The target is the UPF0122 protein DEP72_05220 from unclassified Eubacteriales, possibly one domain of it. The site is largely helical, with hydrophobic side chains flanked by charged ones, and the binder is a three-helix minibinder of 68 residues.

Target sequence: MDNILENSLLYDFYGELLTEKQKEIFSLYIEEDFSLSEIAAKFDITRQSIYDTIKTAQNLLEDYERKLGLVKKHLEHKKGLKEVLEMLNDRQNLEIVKEKIIKLIEE

Starting binder: SAEEILEILEAMKRRLREIAEGPDPDGEEGRRAREALRLVHRLFLFFYRFFRFFRRYGRFFLFFFFRR

The two are predicted to dock like this:
């Protein structure tokens, strides 16, 4: 649970594979920034049960990512595109910029 | 979020458009800027279509993939 952005991306790509209860709880935790205690009160169950549900969902999402790598590929594309944008803002040679764009297309 | 990639691509298109319409639009820099703009636009369309497809049909794709 250490990287909220990465958990948000995992949910964006794979969240539909979670059960409805897992989606409800996980979205409150990640998208609405609810505490475990707040979610527990909302569903009238223990904080430990909420934590266990979130942890199970997180493990499932991470397993899906190990098999498909969609978040990793997304982050790699994003990093490469940010680098190209910086090169454009620094008015670097467009030939070099074009070559980097082509390499991003081929990946 | 996925929209962040599209925002980066939009910014790239704006910068390339400025270069293409700059002081030497018919010269080497202008020509290369327009070539790069076409490539960036292809990337934009690819990501735009991918995210629309994934938003609409992604759960069916993922369910079929992980049912094995």
């Amino acid at each position: 649970m250490d990287n909220i952005l990465e958990n948000s991306l995992l949910y964006d790509f794979y969240g539909e594979l979670l059960t409805e209860k897992q989606k409800e709880i996980f979205s409150l935790y990640i998208e609405e920034d609810f505490s475990l205690s707040e979610i527990a009160a909302k569903f009238d169950i223990t904080r430990q049960s909420i934590y266990d549900t979130i942890k199970t969902a997180q493990n499932l999402l991470e397993d899906y990512e190990r098999k498909l790598g969609l978040v990793k590929k997304h982050l790699e594309h994003k990093k490469g595109l940010k680098e190209v944008l910086e090169m454009l803002n620094d008015r670097q040679n467009l030939e070099i910029v074009k070559e980097k764009i082509i390499k991003l297309i081929e990946e | 979020s996925a929209e962040e990639i599209l925002e980066i691509l939009e910014a790239m298109k704006r910068r390339l458009r400025e270069i293409a319409e700059g002081p030497d639009p018919d010269g080497e820099e202008g020509r290369r800027a327009r070539e790069a703009l076409r490539l960036v636009h292809r990337l934009f369309l690819f990501f735009y279509r991918f995210f629309r497809f994934f938003r609409r049909y992604g759960r069916f794709f993922l369910f079929f993939f992980f049912r094995r």

Binder helices 1 and 2 run along the target's C-terminal region, from H74 to I105, while the end of helix 2 and helix 3 meet the patch around its F13, L17 and L68. All structures and outcomes here are computed rather than measured, so real binding may differ. Every change is in the binder, and each trial is compared with the current lead, initially the starting design.

Trial 1 combines L9R and L39Y and scores far below the start. Binder L9 had rested on target L81, and L39 among target K98, I101, I102 and I105. The variant cannot be placed reliably, but a charge or a bulky ring may fit poorly in these hydrophobic surroundings.

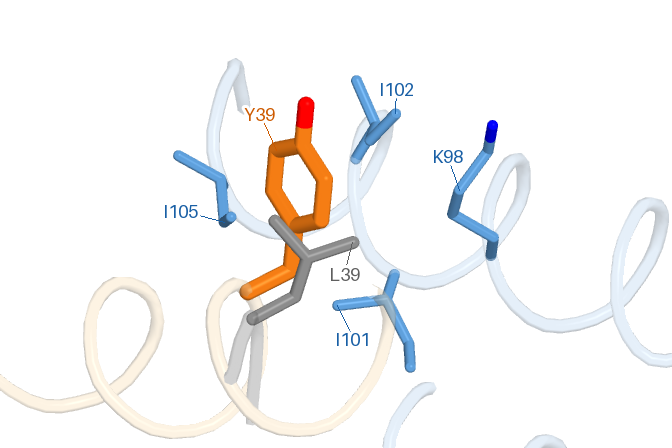
L39Y near target K98, I101, I102 and I105, with the old side chain gray, the new one orange and target residues blue. Throughout, dashed lines are the polar contacts of just the one model drawn; some don't hold up in repeat predictions, and the text doesn't count them.

Trial 2, A33H with F65R, is also a far poorer predicted binder. Binder A33 had grazed target L94, and F65 had lain against target L68. With no dependable model of the complex, crowding by histidine and loss of a hydrophobic contact to arginine are only possibilities.

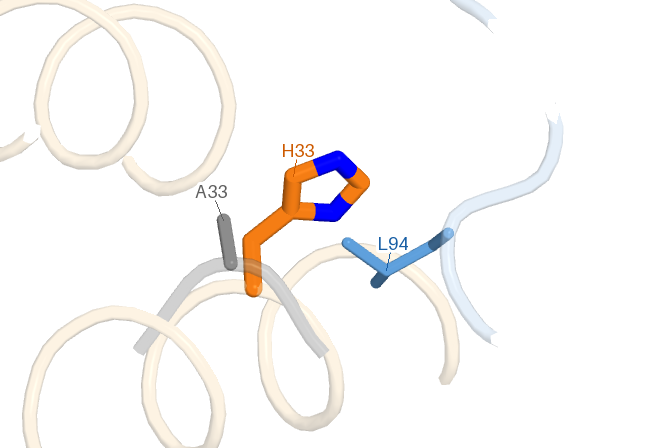
A33H beside target L94.

Trial 3 introduces A36I and F54K, and the design is predicted to bind more tightly. In helix 2, A36 scarcely reached target I101, whereas isoleucine packs against target L94 and K98, plausibly filling spare room. Position 54 trades contact with target F13 and L70 for a salt bridge to target D12 and a hydrogen bond to its backbone. Either could contribute, and both enter the current lead.

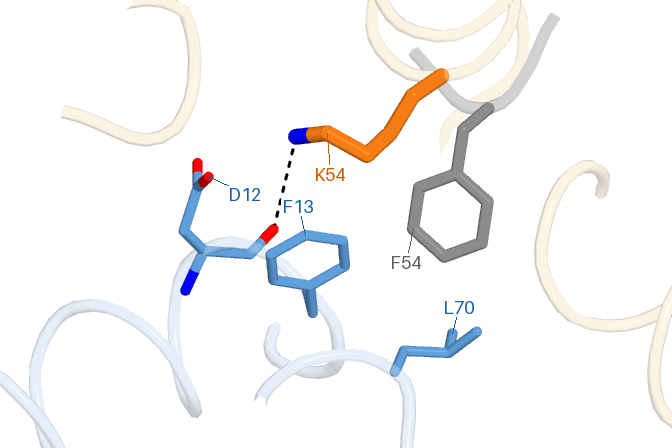
F54K with target D12, F13 and L70.

Trial 4, I8F with F66A, scores below the current lead. Binder I8 fits among target K78, L81 and K82, but phenylalanine keeps only the lysines, suggesting that the ring misses a hydrophobic contact. Alanine at 66 retains little of the contact with target L68, and the binder's K54 salt bridge also disappears.

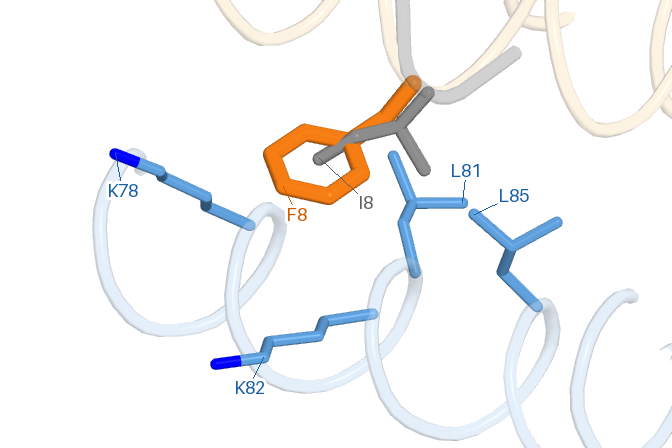
I8F with target K78, L81, K82 and L85.

In trial 5, A11W and L16Y give a design predicted to bind far more weakly. These helix 1 positions had met target L85 and L88, respectively. The new arrangement is too uncertain to read, though two large rings may overcrowd the space between the helices.

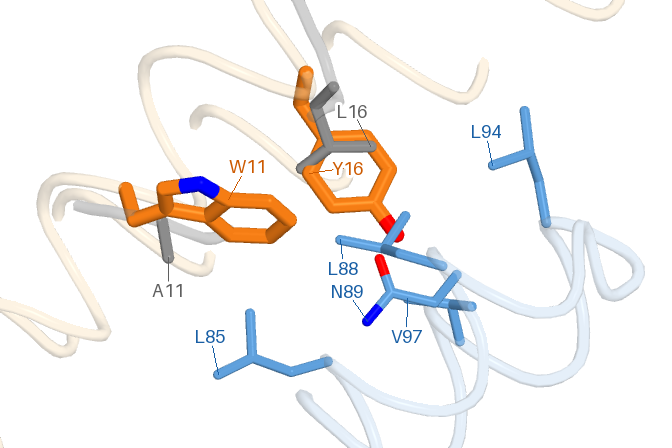
L16Y and A11W near target L85, L88, N89, L94 and V97.

Trial 6 makes F65Y and F66W and scores about level with the current lead, which is kept. Tyrosine preserves the contact of position 65 with target L70, while tryptophan shifts position 66 from target L68 to Y64 and K67. Helix 3 seems to accommodate larger aromatics without benefiting.

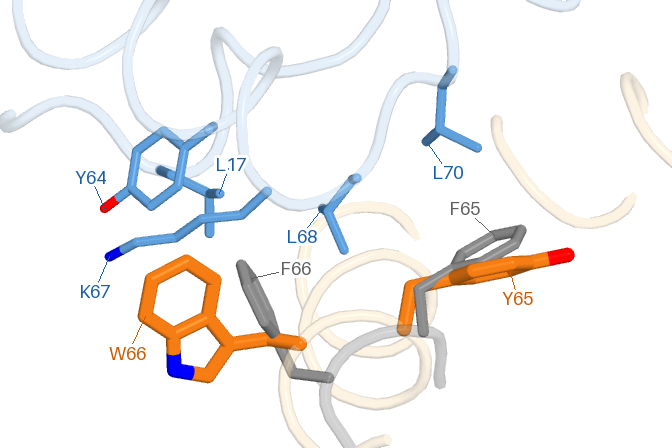
F66W and F65Y with target L17, Y64, K67, L68 and L70.

With R15K and K54F, trial 7 leaves predicted binding essentially unchanged, and neither is adopted. Lysine at 15 still lies on target L88 and near the like-charged R91, but loses arginine's hydrogen bond to the L88 backbone. Phenylalanine at 54 exchanges the bonds to target D12 for its former contacts with F13 and L70. This hints that A36I mattered more in trial 3, although the paired change prevents a clean test.

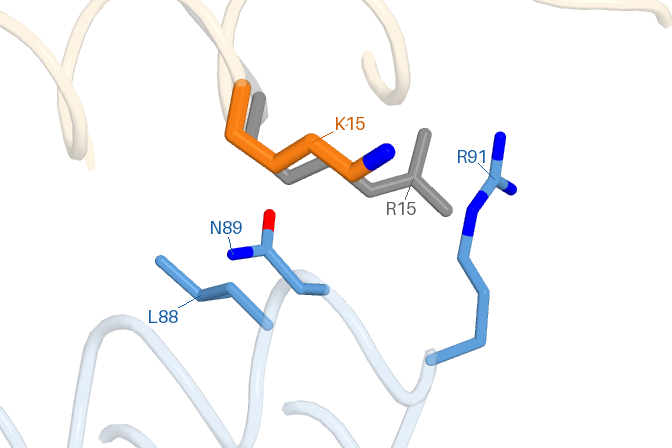
R15K with target L88, N89 and R91.

Trial 8, E4F with L39A, yields a poorer predicted binder. Binder E4 forms salt bridges with target K78 and K82, while phenylalanine can only lean on K78. Position 39, here just brushing target K98 and I102, loses steady contact as alanine. The lost charge pairing is a plausible cause, but is not isolated.

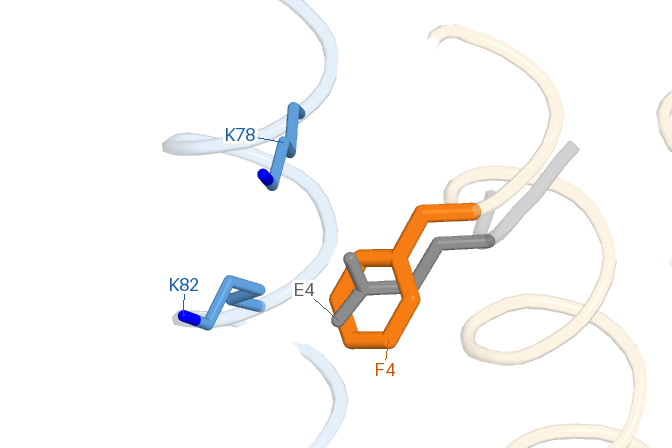
E4F beside target K78 and K82.

Trial 9 pairs I8M with F66Y and scores much the same as the current lead, so it is set aside. Unlike phenylalanine, flexible methionine at 8 keeps target L81 along with K78 and K82, consistent with a preference for an aliphatic chain. Tyrosine at 66 stays on target L68 and adds K67.

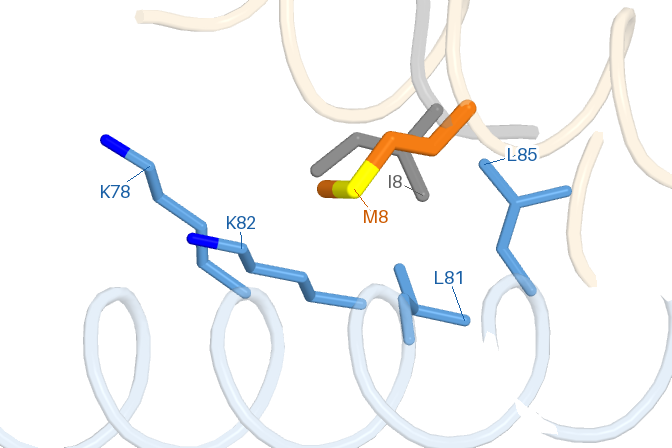
I8M with target K78, L81, K82 and L85.

Trial 10, I19L with F66S, is neither a better nor a poorer predicted binder, and the current lead stands. Position 19 loosens its contact with target L94, as does position 66 with target L68. Since a small residue is tolerated at 66, I8F becomes the likelier cause of the decline in trial 4.

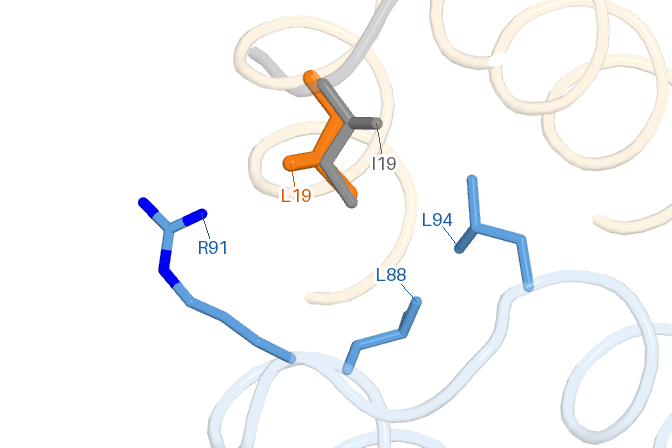
I19L with target L88, R91 and L94.

M12I and F46E, in trial 11, score above the current lead and are carried forward. Binder M12 had reached target L81, V84, L85, L88 and I101, and the shorter isoleucine keeps just L81, V84 and L85. In helix 2, binder V40 now meets target I101 and R42 meets I105, perhaps because the helices settle differently. Position 46 has no lasting target contact before or after, so the contacts do not explain any part it plays.

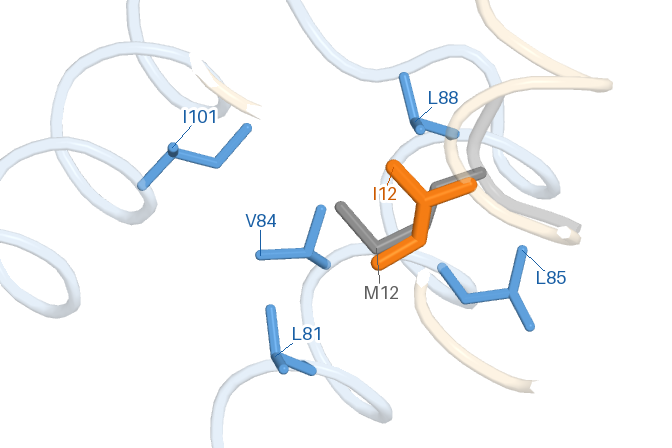
M12I with target L81, V84, L85, L88 and I101.

Trial 12 makes R32E and E35F, with little effect on predicted binding, and is not retained. Glutamate at 32 stays on target L94 but faces E95 as a like charge instead of a salt-bridge partner. It also takes over the bridge to target K98 from position 35, whose phenylalanine still lies along that lysine. The exchange may offset the losses.

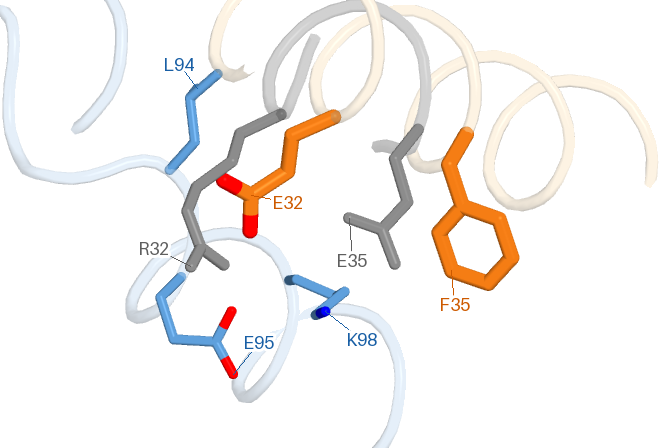
R32E and E35F with target L94, E95 and K98.

Trial 13, A11S with I36L, scores on a par with the current lead, which remains. Serine at 11 is small enough to keep alanine's contact with target L85. Leucine at 36 shifts from target L94 and K98 to V97, K98 and I101, so either branched chain appears to suit this stretch.

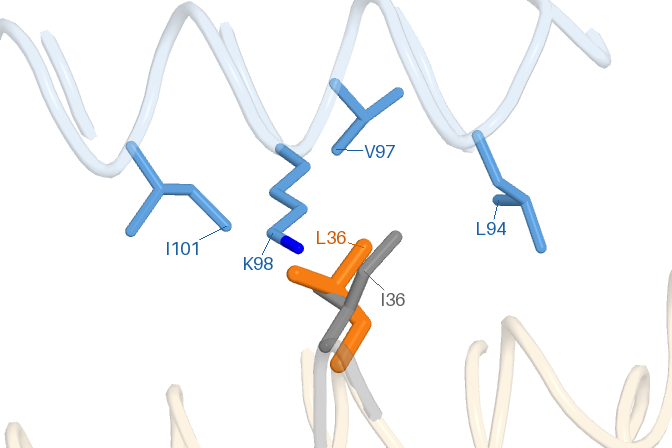
I36L with target L94, V97, K98 and I101.

The design in trial 14, carrying I5T and E35D, is predicted to bind more weakly. Binder I5 sits among target H74, H77, K78 and L81, whereas the smaller, polar threonine loses H77 and only skims the others. Aspartate at 35, apparently too short, loses the salt bridge to target K98, and this time no replacement appears. Both losses could matter.

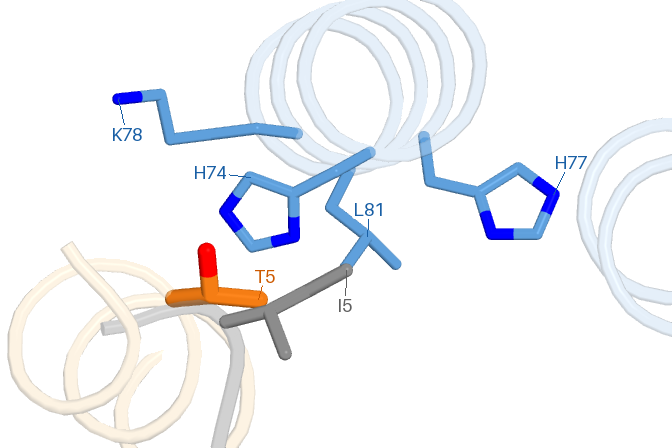
I5T with target H74, H77, K78 and L81.

Trial 15 brings together A2P, F65L and F66L and gives a better predicted binder, which becomes the current lead. Proline at 2 gives up backbone hydrogen bonds to target D12 and H74 and rests against D12 and F13. Its rigid ring may also steady the start of helix 1. Leucine at 65 keeps target L70, while leucine at 66 extends from target L68 to Y64 and K67. Binder F50 and F63 gain contact with target L70 and L17, respectively, suggesting a snugger fit that no single change can be credited with.

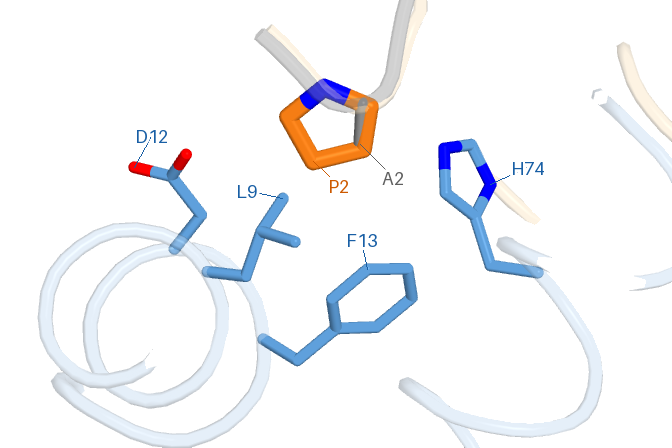
A2P with the target's L9, D12, F13 and H74.

Trial 16 tests L9H and K54L and scores below the current lead. Histidine at 9 still touches target L81, but is more polar than leucine. Leucine at 54 keeps target F13 and loses the hydrogen bond to the D12 backbone, while binder P2 leaves both residues. Phenylalanine was tolerated at 54 in an earlier lead, which casts some suspicion on L9H.

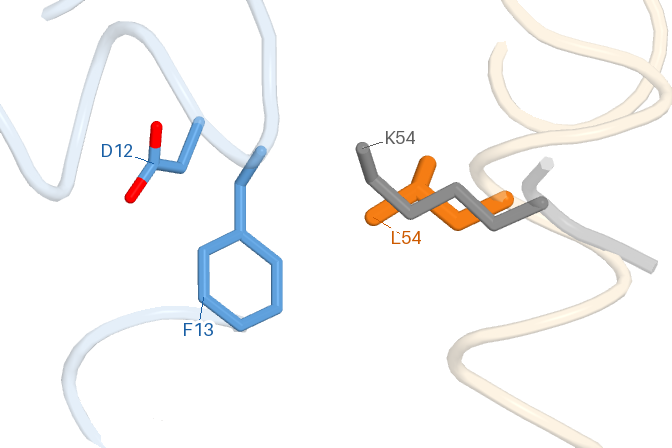
K54L with target D12 and F13.

In trial 17, A11I, L39I and F63I together score about the same as the current lead and are not kept. Isoleucine at 11 stays on target L85, so this position accepts some extra bulk. Position 39 keeps target K98 but loses I105, and position 63 draws back from target L17. A new hydrogen bond from binder R15 to target N89 may compensate.

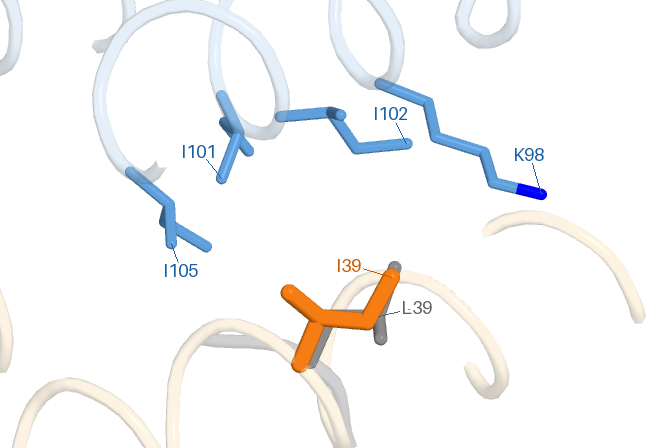
L39I with target K98, I101, I102 and I105.

The best design is that of trial 15, which carries A2P, M12I, A36I, F46E, F54K, F65L and F66L. It is a far better predicted binder than the start, and its interface is modelled with confidence.

Final binder: SPEEILEILEAIKRRLREIAEGPDPDGEEGRRAREILRLVHRLFLEFYRFFRFKRRYGRFFLFFLLRR

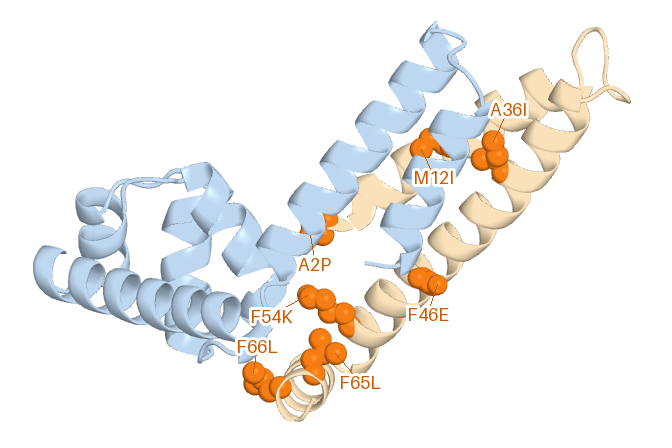
The final complex, with the target pale blue, the binder pale orange and side chains that differ from the start shown as orange spheres.

The predictions favor aliphatic side chains along the target's H74 to I105 stretch. Binder positions 5, 8, 9 and 12 surround target L81, position 16 covers L88, and isoleucine or leucine at 36 packs near V97 and K98, with L39, V40 and L43 continuing toward I105. At the edges, they favor acidic partners for the target's lysines, namely glutamate at 4 for K78 and at 35, or alternatively 32, for K98. Around target D12 and F13, the preferred design has proline at 2, phenylalanine at 50 and lysine at 54, where phenylalanine also seems acceptable. Its leucines at 65 and 66 cover target Y64, K67, L68 and L70, although 66 tolerates many sizes.

The changes to avoid, on these predictions, are polar or charged residues at binder 5 and 9, aromatic rings at 4, 8, 16 and 39, tryptophan at 11, histidine at 33, arginine at 65 and aspartate at 35. Each was tried alongside another change, so these cautions are inferences from combinations.